# Designing a minibinder against a Spirochaetales PIN domain

The target is a PIN domain-containing protein from Spirochaetales, and the sequence used here may be one domain of it.

Target sequence: MIAYFDSSILLAILFNEERQDEAYSYWSDATTKVSSILLKIETIISLRRMYELNKKKLNSSWLSEKTKELDEYLAEINYRIIDEEMEQFIYLKKELSKCRSLDAIHIATALMYRENNNNENIKLYSFDNAMHELAVHYKFGTNKI

The site is mostly helical. One side holds the target's I37, I41, I44 and I45, with R48 and R49 nearby. The other runs from the loop carrying I82 and D83, past E87, I90 and Y91, to S101, L102 and I105.

The binder is a 63-residue minibinder that meets this surface with its first two helices.

Starting design: RRRRMSDEIQRAIVDLLRLFIALGGGGDPDWLYDMLERFFRTTGDESLRQELRELIDLLREMA

Co-folded model of the target and the binder:
């Protein structure tokens, strides 16, 4: 089963948020994991920001250990870069201009993966409310709110 | 200009990439260089083109 993940799922796994076990179940259920290159960028930024905000409380090895852990998860994902085909896809799907800018990239990437899967549906997992609403709107299989 | 994502989306991506590079995320840069170079060649916004040039130069300094 192919699943598209946004950063909210991976960050839940890493930081023991209330939903860690749920997020990991979606991760484990997927045999093929896909996302936009934005996921890599967003999760690394979030990890570094979390360190900067909390570094007085964190031990000296925290960043290196969490970076290694994150890199292991990131290595399991197949990424799509943001290329001319993506730009053309977004241009032609004018309804995507109503999304938050980065959500437009995520949803377009998920739509392109579904089209490349012979239009057989894929999962789109996200704990972000706006992304979840988009997943429902475009009829992806998805998680509970 | 036709067949191009909106300037708002491009700017959001470039802003994210600026932060990513500033935080040391450019350690294996091939996909990053390719994406920055393509945006640089294709943008019609001279302000964005200048920002992209600065990011490409910064990434080269870090390598």
């Amino acid at each position: 089963m192919i699943a598209y993940f946004d950063s909210s799922i991976l960050l839940a796994i890493l930081f023991n948020e209330e939903r860690q076990d749920e997020a990991y179940s979606y991760w484990s259920d997927a045999t093929t994991k896909v996302s936009s290159i934005l996921l890599k960028i967003e999760t690394i930024i979030s990890l570094r920001r979390m360190y900067e905000l909390n570094k007085k409380k964190l031990n000296s090895s925290w960043l290196s250990e969490k970076t290694k852990e994150l890199d292991e998860y990131l290595a399991e994902i197949n990424y799509r870069i943001i290329d001319e085909e993506m730009e053309q896809f977004i241009y032609l799907k004018k309804e995507l201009s109503k999304c938050r800018s980065l959500d437009a990239i995520h949803i377009a990437t998920a739509l392109m993966y579904r089209e490349n899967n012979n239009n057989e549906n894929i999962k789109l997992y996200s704990f972000d409310n706006a992304m979840h609403e988009l997943a429902v709107h475009y009829k992806f299989g998805t998680n509970k709110i | 200009r036709r067949r191009r994502m909106s300037d708002e989306i491009q700017r959001a991506i470039v802003d994210l990439l600026r932060l990513f590079i500033a935080l040391g995320g450019g350690g294996d840069p091939d996909w990053l260089y390719d994406m920055l170079e393509r945006f640089f060649r294709t943008t019609g916004d001279e302000s964005l083109r200048q920002e992209l040039r600065e990011l490409i130069d910064l990434l080269r300094e870090m390598a």

None of these binders was made or tested, so all structures and binding effects are computed predictions. Each mutant is built from the best design so far and compared with it. Substitutions are always in the binder.

## Helix 1, from its N-terminal end to its middle

How does the starting design respond to I9S and A12K, both in helix 1?

Prediction: This mutant is expected to be a weaker binder. The binder's I9 packs against the target's S101 and I105, whereas serine keeps only a hydrogen bond to S101. A12 grazes the target's S101 and L102, and lysine merely brushes S101. Packing also loosens elsewhere, as the binder's M5, L16 and F20 lose the target's I90, I41 and I45, respectively. The new hydrogen bond probably cannot repay the lost nonpolar contact, although the two substitutions are not separated here.

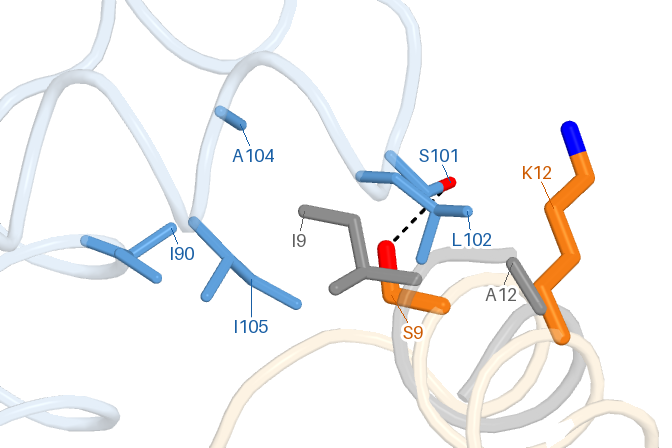
I9S and A12K near the target's S101, L102 and I105, with old side chains in gray, new ones in orange and target residues in blue. Here and below, any dashes link polar atoms that lie close in one sampled model; only those that persist from model to model count as bonds in the text.

What does L16F, in the middle of helix 1, do to binding?

Prediction: A much weaker binder is expected. The original leucine sits among the target's I41, I45 and L102, and with phenylalanine the binder can no longer be placed reliably. Both side chains are hydrophobic, so the difficulty may lie in how the flat, rigid ring fits. Without a dependable structure, that remains a guess.

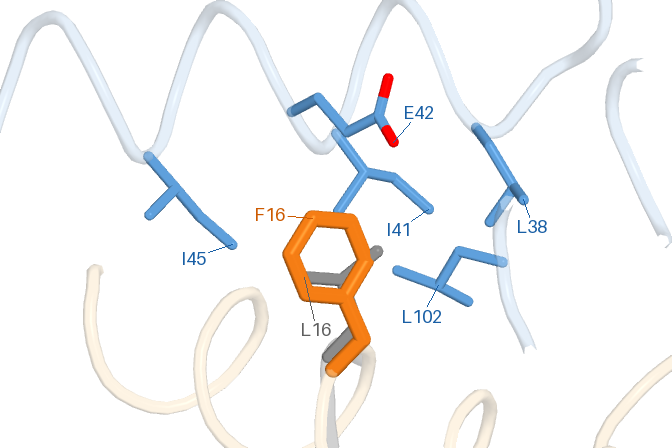
L16F among the target's L38, I41, E42, I45 and L102.

What happens when R2I and I9T are made together in helix 1?

Prediction: The pair is expected to give a weaker binder. The binder's R2 only skims the target's Y91, and isoleucine makes no lasting contact. Threonine at position 9 still rests on the target's S101 and I105, and the binder's M5 now reaches I105 too. Threonine is branched like isoleucine but smaller and more polar, so it may cover this patch less well. The change at position 2 could also contribute.

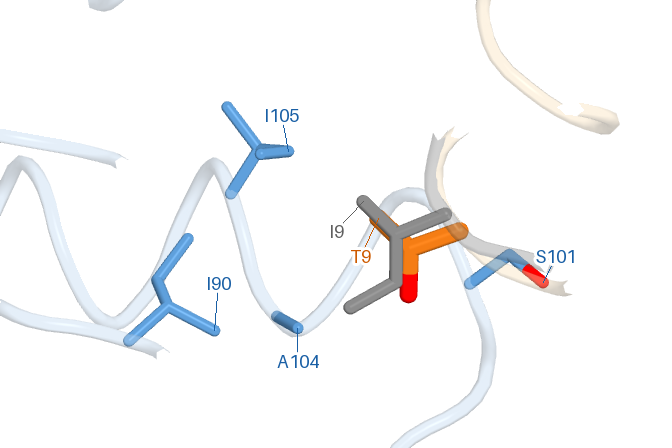
I9T beside the target's I90, S101, A104 and I105.

How does I9S fare on its own?

Prediction: It is expected to be a weaker binder. Once isoleucine no longer covers the target's S101 and I105, the position of the binder becomes uncertain. This mutant shows that serine is unfavorable even without A12K. All the results at position 9 fit the idea that this spot needs a sizeable nonpolar side chain.

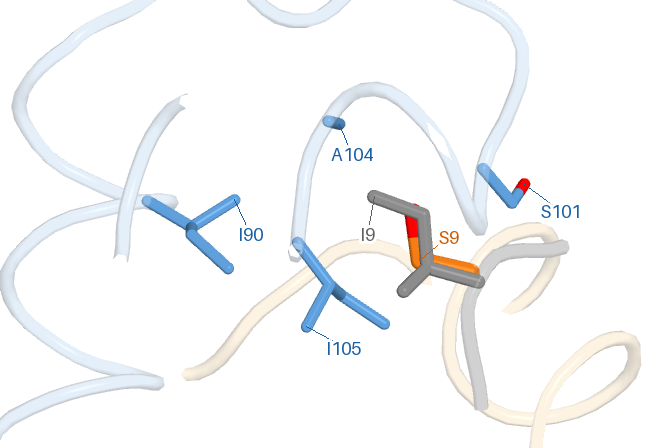
I9S with the target's I90, S101, A104 and I105.

Near the start of helix 1, what is the effect of R3I?

Prediction: The mutant is expected to be a weaker binder. The binder's R3 lies against the target's Y91, which isoleucine hardly reaches. Arginine has a long, flexible stem that can lie along an aromatic ring, and a positive tip that can interact with the ring's face. Isoleucine has neither the length nor the charge.

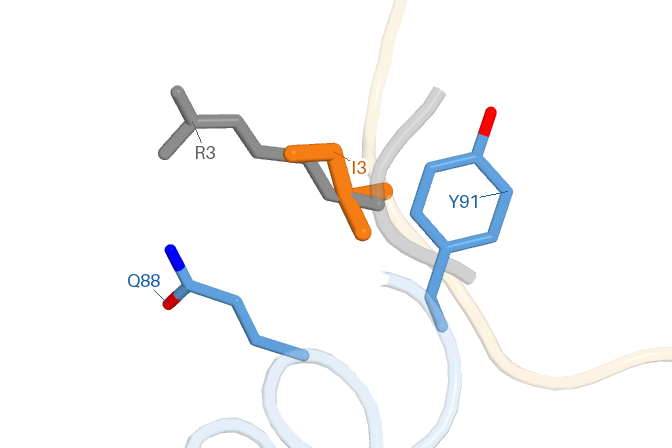
R3I near the target's Q88 and Y91.

And what about R3K at the same position?

Prediction: This one is expected to bind about as well as the starting design, which remains the best design so far. Lysine preserves the packing on the target's Y91. Together with R3I, this suggests that length, positive charge or both matter here, and that arginine itself is not essential.

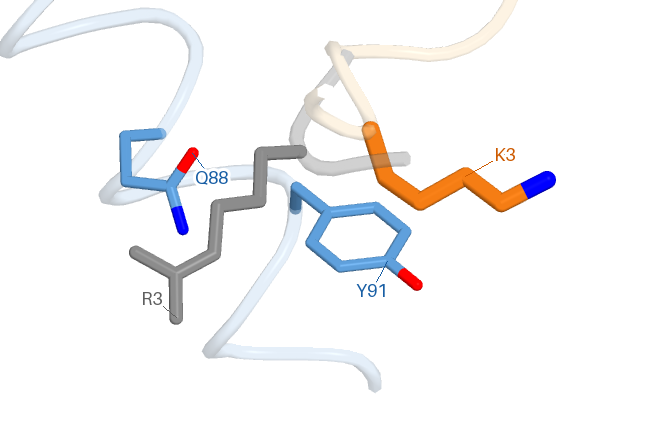
R3K near the target's Q88 and Y91.

## The middle and C-terminal end of helix 1

What follows from the neighboring substitutions L19M and F20V?

Prediction: The result is expected to be a far weaker binder. In the starting design, L19 rests on the target's I45, while F20 spreads across the target's I41, I44 and I45. The mutant has no well-defined position on the target. Valine is much smaller than phenylalanine and less suited to a helix, making F20V a plausible cause, but neither substitution is tried alone.

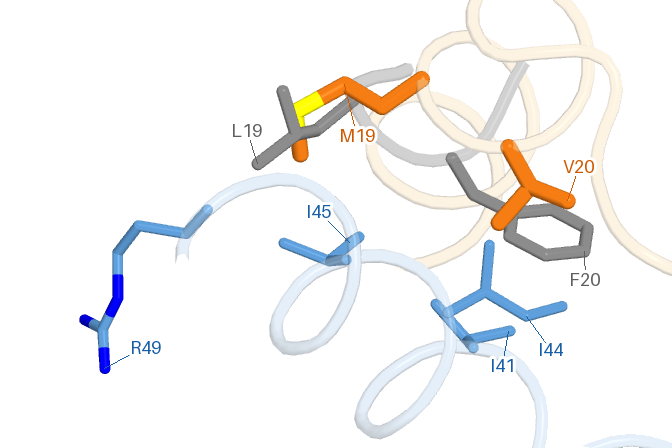
F20V and L19M beside the target's I41, I44, I45 and R49.

How does the combination of L16Y and L19G perform?

Prediction: It is expected to be a weaker binder. Tyrosine retains the leucine's contacts with the target's I41, I45 and L102 and adds E42. Glycine gives up the packing of position 19 on the target's I45, and the binder's I13 loses the target's I82. Glycine also tends to destabilize helices, which may add to the cost. Since a tyrosine ring can be accommodated at position 16, bulk alone does not explain the L16F result.

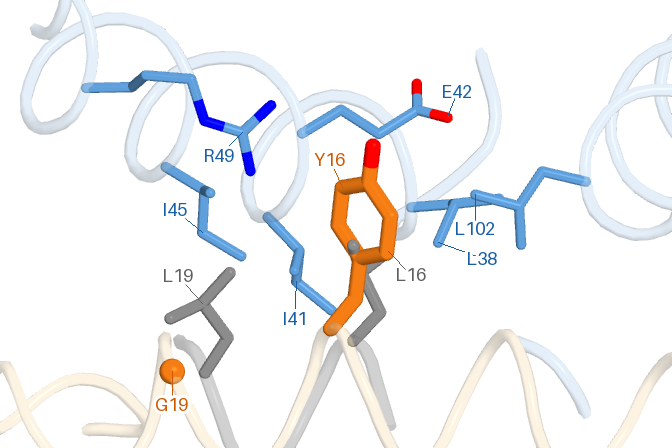
L16Y and L19G with the target's L38, I41, E42, I45, R49 and L102.

Suppose helix 1 instead receives I13Y and L19F. What then?

Prediction: This mutant is expected to be a much weaker binder. Originally, the binder's I13 fits against the target's I82 and I105, and L19 against the target's I45. With both aromatic rings present, no trustworthy arrangement of the complex emerges. Crowding by the larger, partly polar tyrosine is one possibility, but the phenylalanine may share the responsibility.

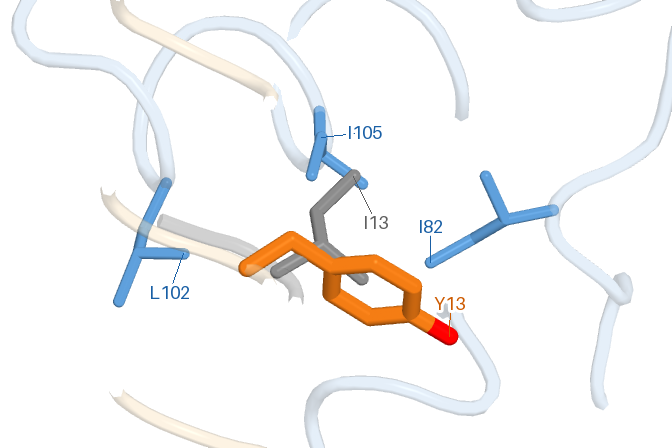
I13Y near the target's I82, L102 and I105.

What does the single substitution L19E do?

Prediction: It is expected to give a stronger binder, and this mutant becomes the best design so far. Glutamate keeps the leucine's packing on the target's I45 and adds a salt bridge to the target's R49. Position 19 lies where a nonpolar patch meets a positive charge. Glutamate seems to suit that border, with its stem against the isoleucine and its carboxylate toward the arginine.

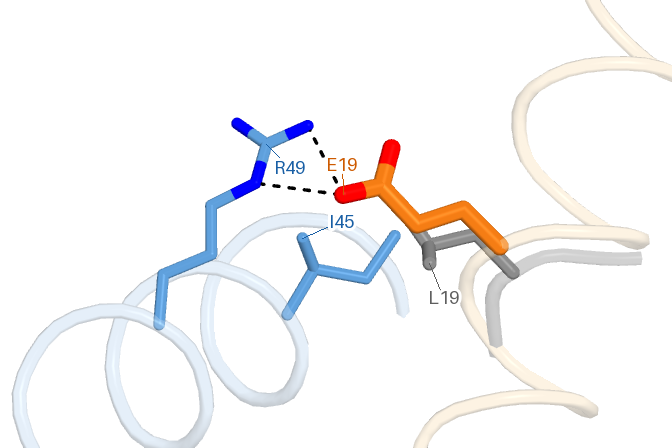
L19E beside the target's I45 and R49.

With E19 in place, how do E19D and G24M, in the loop after helix 1, change things?

Prediction: A weaker binder is expected. Aspartate still pairs with the target's R49, but the shorter side chain no longer packs on I45. The binder's G24 lightly touches the target's R48, while methionine finds no consistent partner. Elsewhere, the binder's L16 loses the target's L102, and its R2 gains a salt bridge to the target's E84. Either reduced packing or the loss of a flexible loop glycine could account for the outcome.

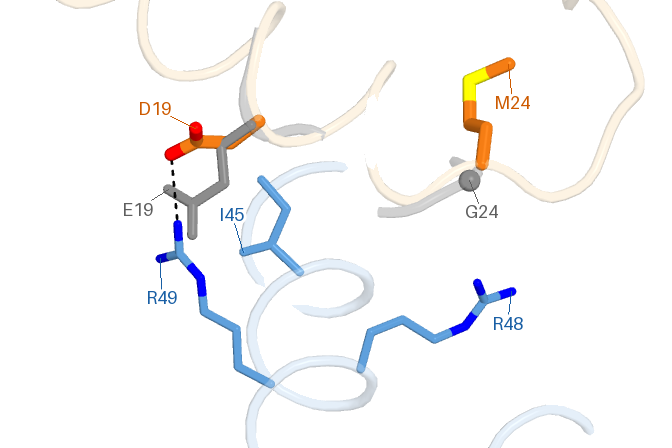
E19D and G24M near the target's I45, R48 and R49.

## Helix 2 and the N-terminal half of helix 1

In helix 2, what is the effect of R38K?

Prediction: The mutant is expected to be a weaker binder. The binder's R38 donates a hydrogen bond to the backbone of the target's I82, packs on D83 and forms a salt bridge with E87. Lysine lies against the target's D83 and E84 but makes neither polar interaction. A backbone hydrogen bond between the binder's E8 and the target's S101 also disappears. Arginine's broad guanidinium group can serve several partners at once, which probably explains why keeping the charge is not enough.

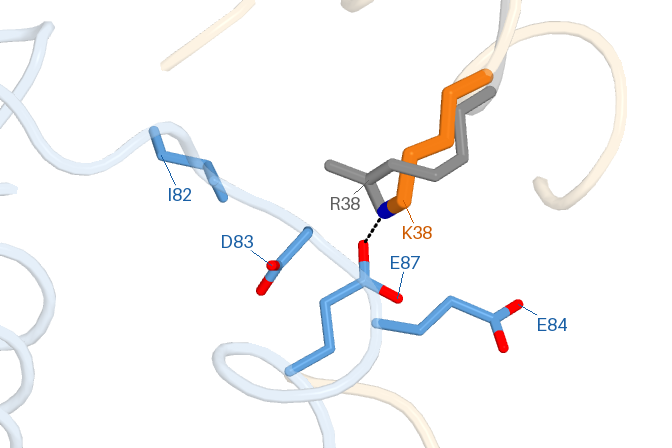
R38K with the target's I82, D83, E84 and E87.

What comes of pairing M5F with S6L, early in helix 1?

Prediction: Together they are expected to make a stronger binder, and both are carried forward alongside E19. Methionine at position 5 packs on the target's E87 and I90, while phenylalanine keeps I90 and extends to L96, S97 and A104. Serine at position 6 has no regular partner, but leucine covers the target's E87, I90 and Y91.

The surrounding contacts shift as well. The binder's R2 takes over from R3 on the target's Y91, I9 reaches the target's I90, and Q10 hydrogen-bonds to the target's E87. The binder's I13 loses the target's I105, and the E8 backbone bond to the target's S101 goes. Burying more nonpolar surface around the target's I90 is the likely benefit, though the credit cannot be divided between the substitutions.

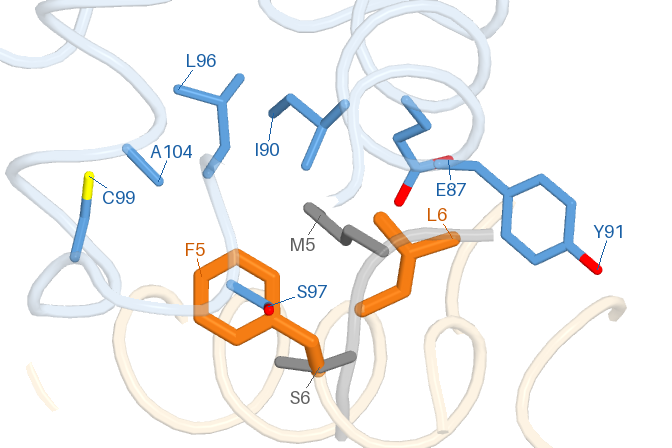
M5F and S6L near the target's E87, I90, Y91, L96, S97 and A104, with the old binder laid onto the new pose.

How does L32V, in helix 2, compare with this design?

Prediction: Binding is expected to be essentially unchanged, and L32 is kept. Neither leucine nor valine makes steady contact with the target in this comparison, so trimming the side chain probably matters little. The binder's I13 picks up the target's I82 while its G24 loses a backbone hydrogen bond to the target's R48, with no clear net effect.

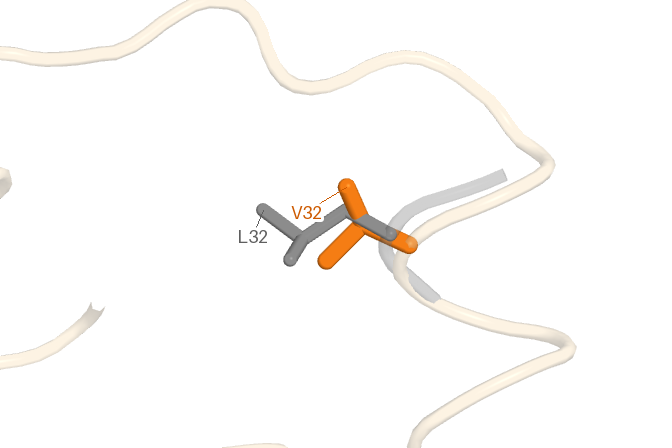
L32V, with no target residue close enough to be drawn.

Back in helix 1, what does Q10R do?

Prediction: This mutant is expected to be a stronger binder and becomes the best design so far. The glutamine's hydrogen bond to the target's E87 gives way to a salt bridge, so charge complementarity is a reasonable explanation. Other changes may contribute. The binder's L17 gains packing on the target's I41, and its R38 trades the bond to the target's I82 backbone for a salt bridge with D83. The binder's G25 replaces G24 in bonding to the target's R48, and its W31 loses the target's I81.

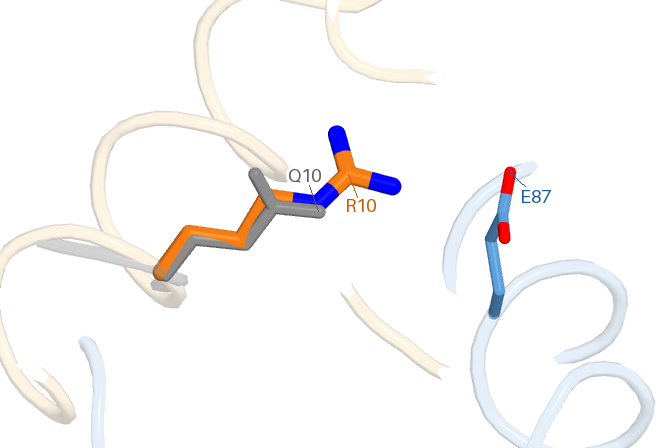
Q10R beside the target's E87.

## Along the length of helix 1

What happens if E19L now restores the original leucine?

Prediction: The mutant is expected to be about an equally good binder, so E19 stays. Leucine packs on the target's I45 but cannot form the salt bridge with R49. That bridge accompanied an improvement earlier, yet removing it makes little difference here. The contacts do not explain why, although the remodelled start of helix 1 may leave the binder less dependent on it.

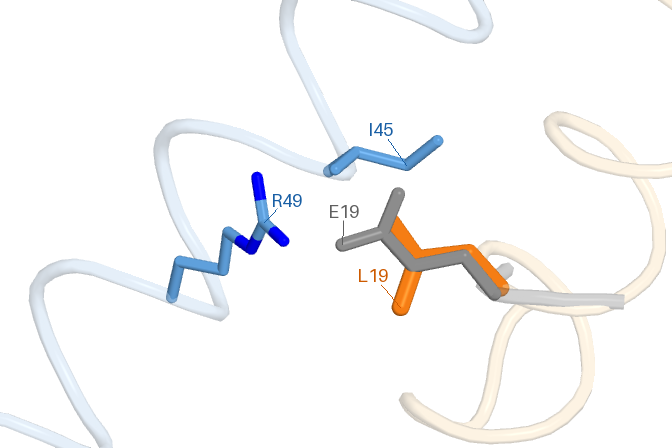
E19L beside the target's I45 and R49.

How does the design respond to L17H, in the middle of helix 1?

Prediction: A far weaker binder is expected. The binder's L17 packs on the target's I41, and with histidine the modelled complex becomes unreliable. Burying a polar ring against an isoleucine would leave its nitrogens short of hydrogen-bond partners. The substitution might also disturb packing within the binder.

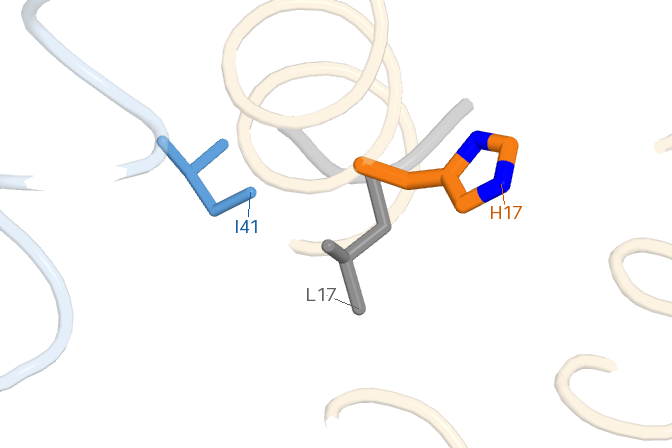
L17H near the target's I41, with the mutant laid onto the earlier design's pose.

At the N-terminus, what do R1S and R2Q do together?

Prediction: They are expected to produce a stronger binder, and both are kept. Position 1 has no stable contact as either arginine or serine. At position 2, glutamine preserves the arginine's packing on the target's Y91 and K94 and adds hydrogen bonds to the backbone of the target's I90 and Y91. Those bonds may help, as may removing positive charge near the target's K94. Neither substitution is tested separately.

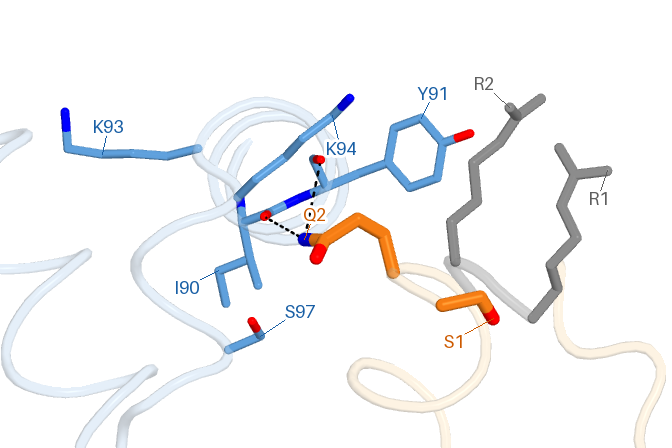
R2Q and R1S near the target's I90, Y91, K93, K94 and S97.

## The whole interface

The best design overall carries R1S, R2Q, M5F, S6L, Q10R and L19E. It is expected to be a much stronger binder than the starting design, and its interface is predicted with confidence.

Final design: SQRRFLDEIRRAIVDLLREFIALGGGGDPDWLYDMLERFFRTTGDESLRQELRELIDLLREMA

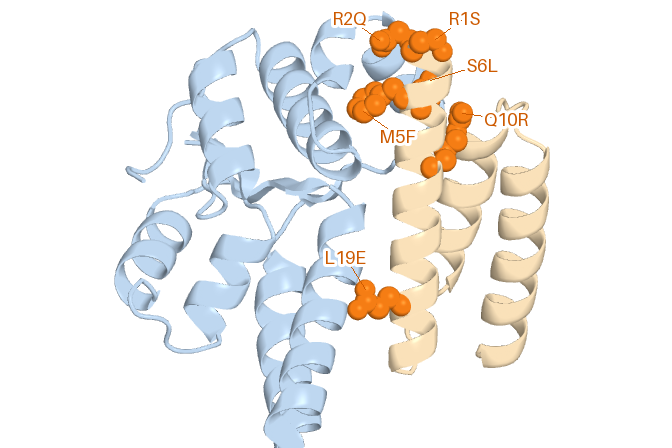
The final complex, with the target in pale blue, the binder in pale orange and side chains that differ from the start as orange spheres.

The predictions favor a continuous hydrophobic face on the binder's helix 1. Its L16, L17 and F20 cover the target's patch around I41 and I45, while F5, L6 and I9 cover the region around the target's I90. Helix 2 supports them, with W31 on the target's I37 and I41, and M35 and F39 on the target's I82.

Around that face, the predictions favor arginine at binder positions 10 and 38, opposite the target's acidic D83, E84 and E87. Glutamine at position 2 can reach the target's backbone, and arginine or lysine at position 3 can lie on the target's Y91. Position 19 accepts glutamate or leucine, both of which pack on the target's I45, with glutamate's predicted advantage depending on the rest of the design.

In the binder, the predictions argue against small polar residues at position 9, phenylalanine at 16, histidine at 17, isoleucine at 3 and lysine at 38. Shrinking F20 or enlarging I13 also looks risky, although those changes appear only alongside other substitutions.